# A minibinder against a Psychrobacter RepB protein

Our target is a RepB family plasmid replication initiator protein from Psychrobacter, possibly a single domain of it: MSSKKSKNEVVKTHRLNTALQKLSLAEIRLMQLAIIDARETGTGIDTVTPLPIHASRYAEAFGVTRQTAYEVLIDAETSLFKRYFTFLDERDGKPVKSHWVSQAKYLDDEAIIEIMLTPAVVKEITRIDAIEAKTLFTRFAL

We start from this 93-residue minibinder: SKKEFKKAAEFFKEMKKYFKKSGNSPALDLAEYIYENFQLRLLIGITLDGVEDFIEEKSKEIEEMVKKGKITEEEKKMFEKLFKLMEKVVENQ

The two are predicted to dock like this:
Amino acid sequence: MSSKKSKNEVVKTHRLNTALQKLSLAEIRLMQLAIIDARETGTGIDTVTPLPIHASRYAEAFGVTRQTAYEVLIDAETSLFKRYFTFLDERDGKPVKSHWVSQAKYLDDEAIIEIMLTPAVVKEITRIDAIEAKTLFTRFAL
Amino acid sequence: SKKEFKKAAEFFKEMKKYFKKSGNSPALDLAEYIYENFQLRLLIGITLDGVEDFIEEKSKEIEEMVKKGKITEEEKKMFEKLFKLMEKVVENQ
Repeated sequence: MSSKKSKNEVVKTHRLNTALQKLSLAEIRLMQLAIIDARETGTGIDTVTPLPIHASRYAEAFGVTRQTAYEVLIDAETSLFKRYFTFLDERDGKPVKSHWVSQAKYLDDEAIIEIMLTPAVVKEITRIDAIEAKTLFTRFAL
Repeated sequence: SKKEFKKAAEFFKEMKKYFKKSGNSPALDLAEYIYENFQLRLLIGITLDGVEDFIEEKSKEIEEMVKKGKITEEEKKMFEKLFKLMEKVVENQ
């Protein structure tokens, strides 16, 4: 355990609450799959390595065809790409703006979307408390 | 905490089944949004205060839907039960 203080975590988490309230359902689902896959594989948590999101996983989790899932994921990524949120910088309490994703690539033949999560998102999803939340959540419980 | 999560997930499944059978698509959409947004918050580790703020905002939306006749008072009570279950999940983390 590298950190024993959580004051800044509480403040940052509160700010992200507002950003989460603005997401569409499809954007929520895209982020759920991204976080679960990133944690399970360790891929995409370094802000350099792309995270592959398979349309088949969306289709299985949410009960749609693979083609419908791919179309929904592209639309969700397109709108998510335009979104930003703010949080307070731990160093001086000043607001910082960030996007959710910094890059996206569409692999039509495989029905895969590759995304890169921004540093702000990666920091949130690699916190130890979030690891325990993963055990409460399965892709089929959706 | 596992028990509370399971209870919330099972009730959410019952809510979906109810709204699908009744054909109330606006209520189904809202239930899915509320619960799946909640699941994303759990994945990120959101505190109880953050969940309460979310519930307050969605409660206002539910009140507006009741006024517009989009959901009934009985259906509103289903959402209120879902909120209580969601709060219990976070309180017992």

The site is largely helical, taking in target residues between Leu16 and Arg39 and a stretch near Leu136. The binder meets it mainly with helix 2. Every structure and binding outcome here is a prediction, with no affinity measurement behind it.

Each candidate is made from the best design so far, which we call the template, and compared with it. Mutations are always in the binder.

## Helix 2 and its neighbors

We begin with Leu40Met, in helix 2, where the leucine rests against the target's Leu20, Ile28, Met31 and Gln32. The mutation is predicted to impair binding. Methionine keeps those partners and reaches the target's Ile35, but the binder's Ile44 loses that same residue. Perhaps the longer, more flexible chain just displaces a neighbor.

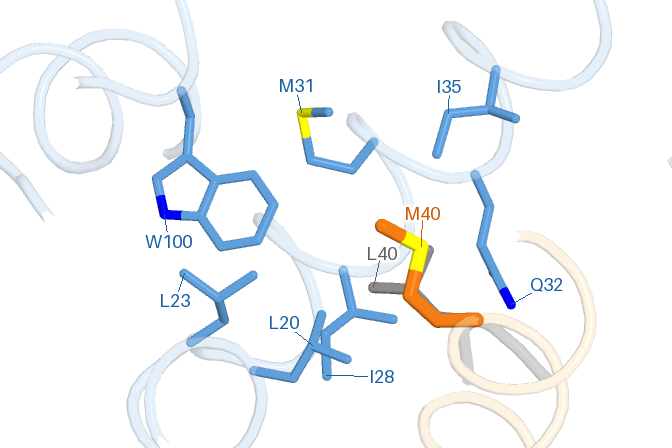
Leu40Met among target Leu20, Ile28, Met31, Gln32 and Ile35, with the old side chain gray, the new one orange and the target blue. Only one of the repeated predictions is pictured each time, with dashes for its possible hydrogen bonds; the discussion ignores those that don't recur across predictions.

Now take Lys13Ile, Glu36Met and Asp53Ser together. Glu36 lies against the target's Leu25 and forms a salt bridge with Arg29, while Lys13 and Asp53, in helices 1 and 3, only graze the target. The modelled interaction gets much weaker. Ile13 gains the target's Leu142, but the salt bridge goes, and the binder's Leu43 and Ile44 lose Ile36 and Ile35, respectively. That loosened packing may matter, though we cannot blame any one mutation.

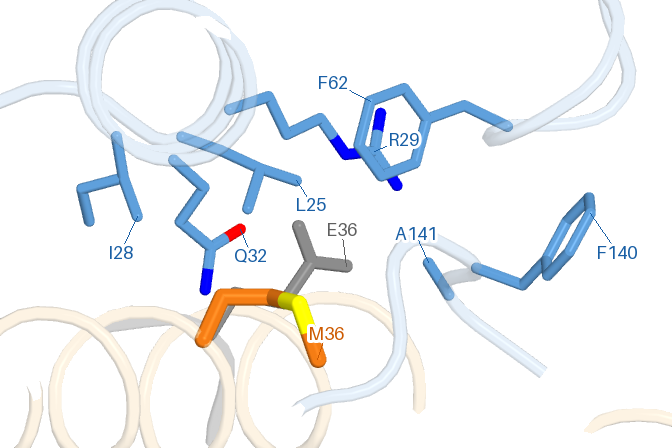
Glu36Met near target Leu25, Arg29 and Gln32.

The next candidate combines Leu43Ile, Thr47Leu and Gly50Tyr. Leu43 sits against the target's Gln32, Ile36 and Phe137, whereas Thr47 in the loop and Gly50 in helix 3 hardly reach it. This design is less likely to bind, by the model. Ile43 trades Phe137 for Ile35, Leu47 finds no steady partner, and Tyr50 settles against the target's Thr13, His14 and Asn17. The new packing may not make up for a β-branched residue in helix 2.

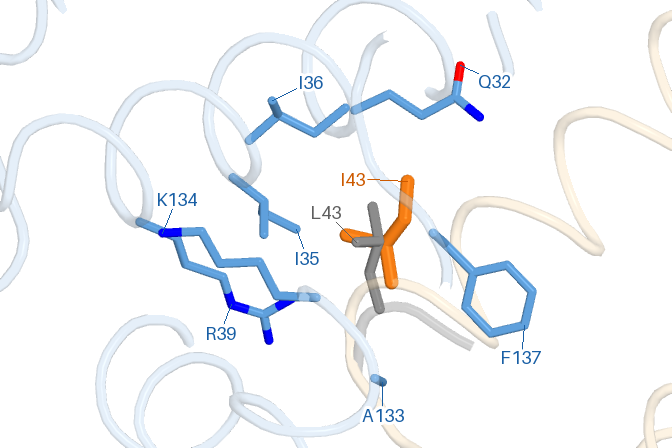
Leu43Ile beside target Gln32, Ile35, Ile36 and Phe137.

What about Glu36Ser alone? Besides touching the target's Leu25 and Arg29, the glutamate makes a backbone hydrogen bond to Gln32. The candidate is predicted to bind more tightly, and it becomes our template. Serine keeps only the backbone bond, so the salt bridge is dispensable. A small side chain may let the helix settle without confining a long, charged one.

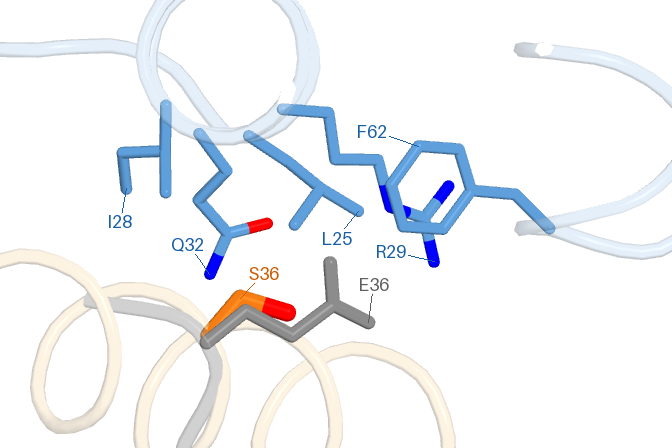
Glu36Ser facing target Leu25, Arg29 and Gln32.

We turn to Arg41Gly, Leu43Ala and Ile44Thr. Arg41 hydrogen-bonds to the backbone of the target's Asn17 and leans on Leu20. Leu43 covers Gln32, Ile35, Ile36 and Phe137, and Ile44 meets Leu20 and Ile35. Predicted binding falls sharply. Gly41 and Thr44 merely brush the target, and Ala43 packs only against Phe137, though its backbone bonds to Arg39 and Lys134. The likely cost is lost nonpolar burial, and glycine may also destabilize the helix.

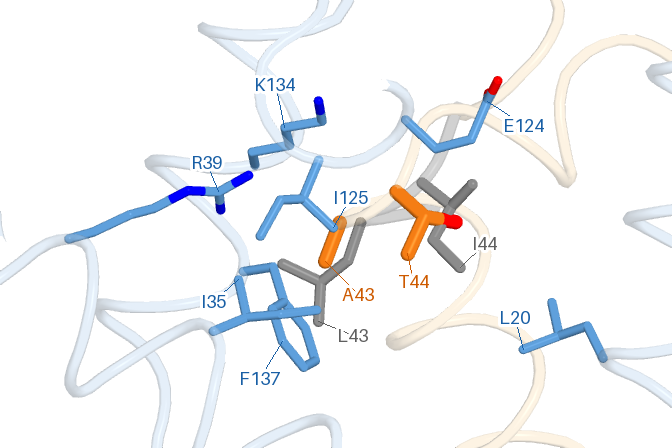
Leu43Ala and Ile44Thr near target Leu20, Ile35, Arg39 and Phe137.

Still in helix 2, consider Tyr35Glu, Leu40Ala and Leu42Met. Tyr35 has no steady partner, Leu40 fills the patch around the target's Leu20 and Ile28, and Leu42 touches Phe137. By the model, this candidate is far less likely to bind. Glu35 stays free and Met42 keeps Phe137, but Ala40 scarcely reaches its patch, and the binder's Ser36 swaps its bond to Gln32 for one to Arg29. A hollow at position 40 is the plausible cause, although that mutation is not tested alone.

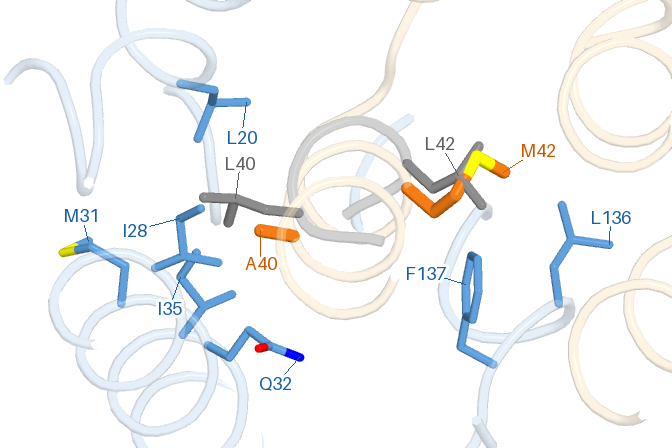
Leu40Ala and Leu42Met with target Leu20, Ile28, Gln32 and Phe137.

## Helix 1 and the flanks of helix 2

Over in helix 1, Phe5Tyr alters a ring that rests on the target's Leu136, Phe137 and Phe140. Predicted binding is essentially unchanged, and we keep the template. Tyrosine holds Leu136 and Phe140 while releasing Phe137, which suggests this edge accepts either ring.

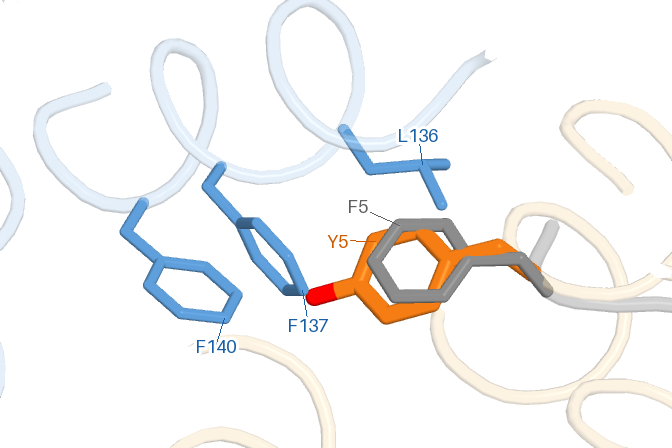
Phe5Tyr beside target Leu136, Phe137 and Phe140.

Arg41Tyr replaces the arginine that bonds to the target's Asn17 backbone and lies along Leu20. Here the modelled interaction weakens. Tyrosine touches both residues and hydrogen-bonds to Asn17, but no longer to its backbone, while the binder's Asp53 gains a bond to His14. Arginine's flexible reach to a backbone carbonyl may be hard for a rigid ring to copy.

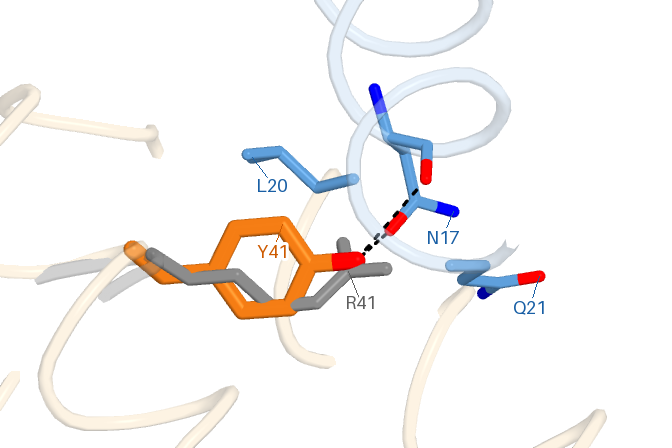
Arg41Tyr next to target Asn17, Leu20 and Gln21.

Next come Ser36Asp, Leu43Ala and Ile46Trp. Ser36 offers its backbone bond to the target's Gln32, Leu43 spans the surface from Gln32 to Phe137, and Ile46, in the loop, touches Leu20. Together they are predicted to impair binding. Asp36 forms salt bridges with the target's Arg29 and Arg139, but the binder's Lys16 now sits near Arg139, a like charge. Ala43 gives up Gln32, Ile35 and Ile36, and Trp46 leaves Leu20. The new ion pairs apparently cannot pay for the lost packing.

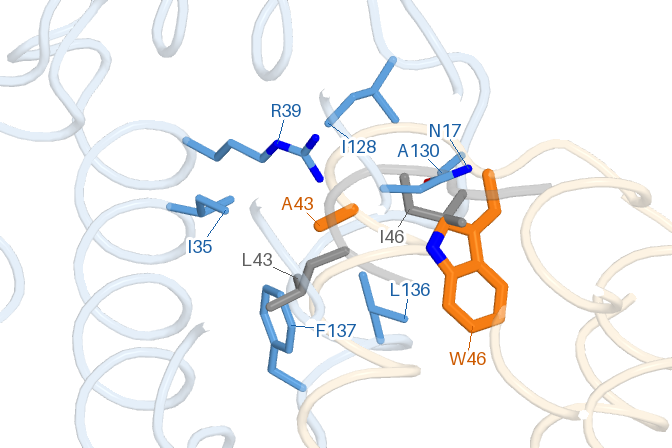
Leu43Ala and Ile46Trp near target Asn17, Ile35, Arg39 and Phe137.

Now we have Tyr33Phe, Arg41Gln and Leu42Gln. Tyr33 hydrogen-bonds to the target's backbone at Gln21 and Leu23 and nestles against Leu23, Ser24, Leu25 and Ile28. Arg41 holds Asn17 and Leu20, and Leu42 meets Phe137. The design is expected to bind more weakly. Phe33 retains only Ile28, and both glutamines make just glancing contact. Without its hydroxyl, the ring seems to lose its mooring on the target's loop.

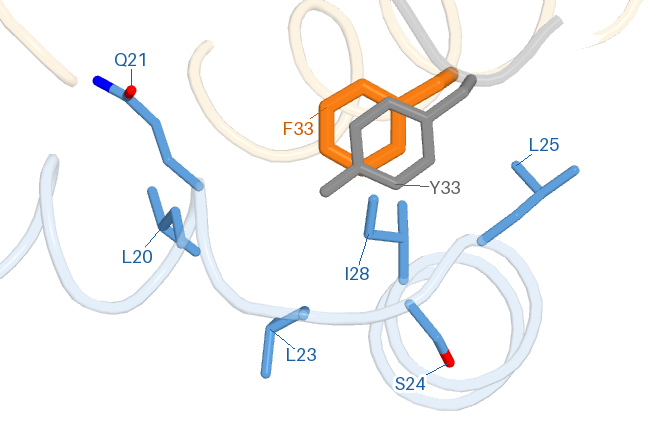
Tyr33Phe by target Gln21, Leu23, Ser24, Leu25 and Ile28.

Suppose Tyr33Phe and Arg41Gln come with Glu57Asn instead. The first two again replace residues bonded to the target's backbone, while Glu57, in helix 3, skims Gln21. This version is also less likely to bind, by the model. Gln41 keeps Leu20 and Asn57 still skims Gln21, but the bonds from positions 33 and 41 are gone. Their shared loss probably explains both results, though we cannot divide the cost between them.

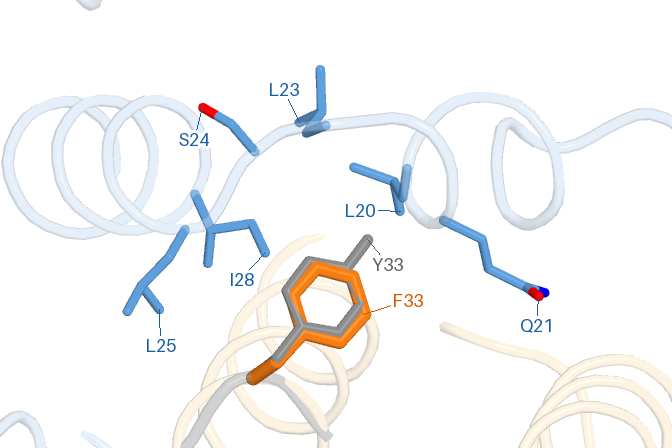
Tyr33Phe in this combination, with target Gln21, Leu23 and Ile28.

Another candidate joins Phe5Tyr, Glu32Leu and Glu57Asn. Phe5 lies on the target's Leu136, Phe137 and Phe140, Glu32 now only brushes Leu25 and Arg29, and Glu57 grazes Gln21. The modelled interaction gets stronger, so all three mutations enter the template. Tyr5 keeps just Leu136, and Leu32 and Asn57 remain marginal, so the contacts do not explain the gain. Phe5Tyr was neutral alone, which points toward the glutamate replacements or the combination.

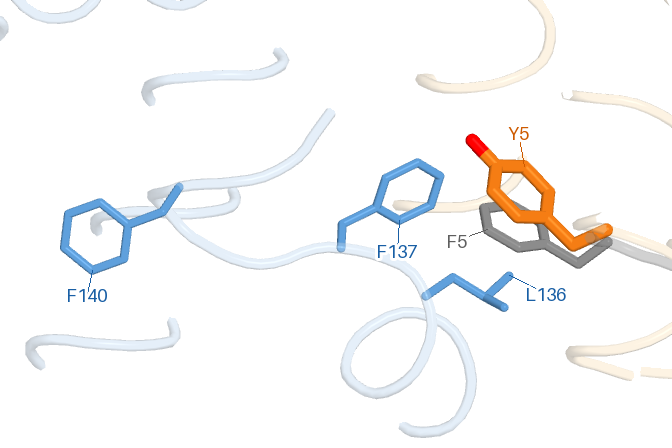
Phe5Tyr in this combination, beside target Leu136, Phe137 and Phe140.

On this template we try Leu43Trp. The leucine fits against the target's Gln32, Ile35 and Ile36, with a backbone hydrogen bond to Arg39. The candidate is predicted to bind far more weakly. Tryptophan reaches Phe137 but loses Ile36 and the Arg39 bond. The binder's Ser36 and Leu40 also let go of Gln32, and Ile46 of Leu20, as if the bulky ring levers the helix out of place.

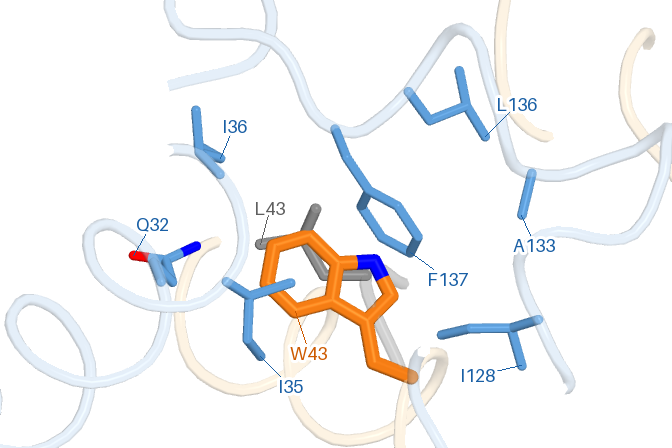
Leu43Trp among target Gln32, Ile35, Ile36 and Phe137.

## The outer surface of helices 3 and 4

Lys68Glu reverses a charge in helix 3, at a position with no steady target contact. The model finds binding about as likely as before. The glutamate finds no partner either, presumably being too distant to matter, and the template stays.

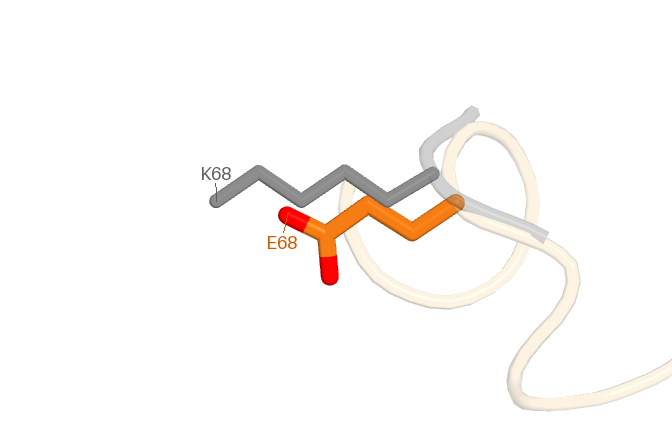
Lys68Glu, with no target residue close enough to be drawn.

Lys81Glu makes the same swap in helix 4, where the lysine is likewise clear of the target. Predicted binding holds level. Glu81 stays out of contact, so its charge probably counts for little, and we do not carry it forward.

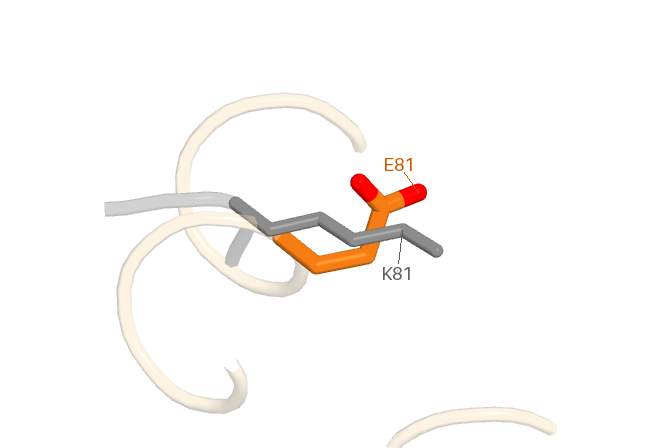
Lys81Glu, with no target residue near enough to show.

## Helix 2 opposite Leu20 and Ile28

Asn37Phe replaces a side chain that hydrogen-bonds to the backbone of the target's Leu20 and touches Ile28. It is predicted to impair binding. The ring packs against Leu20, Gln21 and Ile28, but the hydrogen bond goes, and the binder's Arg41 loses both Leu20 and its bond to the Asn17 backbone. Crowding of that arginine is a likely cause.

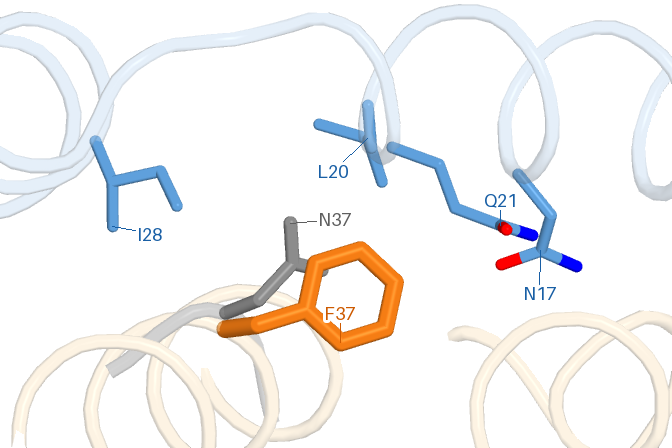
Asn37Phe against target Asn17, Leu20, Gln21 and Ile28.

Asn37Ala takes the same asparagine, with its links to the target's Leu20 and Ile28, down to a methyl group. The modelled interaction is about the same, and the template stands. Alanine makes no hydrogen bond and only grazes Ile28. So phenylalanine's trouble is probably its bulk, since the bond itself can be spared.

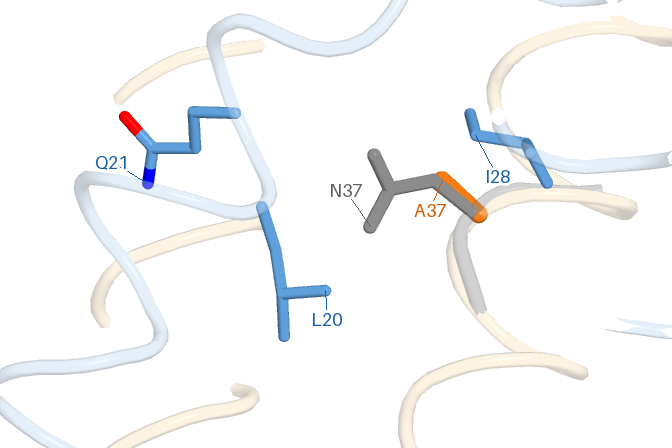
Asn37Ala near target Leu20, Gln21 and Ile28.

## The whole interface

Our best design carries Phe5Tyr, Glu32Leu, Glu36Ser and Glu57Asn. It is predicted to bind more tightly than the start, with a confidently modelled interface.

Here is its sequence: SKKEYKKAAEFFKEMKKYFKKSGNSPALDLALYIYSNFQLRLLIGITLDGVEDFIENKSKEIEEMVKKGKITEEEKKMFEKLFKLMEKVVENQ

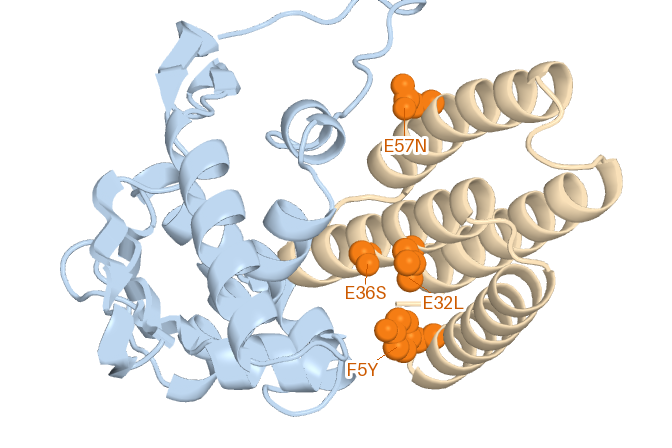
The final complex, with the target pale blue, the binder pale orange and the side chains that differ from the start as orange spheres.

So what does this target want? The predictions favor a helix with medium-sized aliphatic side chains, the binder's Leu40, Leu43 and Ile44, laid over the target's Leu20, Ile28, Met31, Ile35 and Ile36, with Ile46 assisting from the loop. Beside them, they favor the binder's Tyr33 and Arg41, which reach the target's backbone, though the evidence for Tyr33 comes only from combined mutations.

Binder position 36 does best as a small serine, position 37 accepts asparagine or alanine, and position 5 takes phenylalanine or tyrosine against the target's Leu136. The predictions argue against large rings at 37, 41 and 43, against shrinking the nonpolar core, and against trading its packing for salt bridges.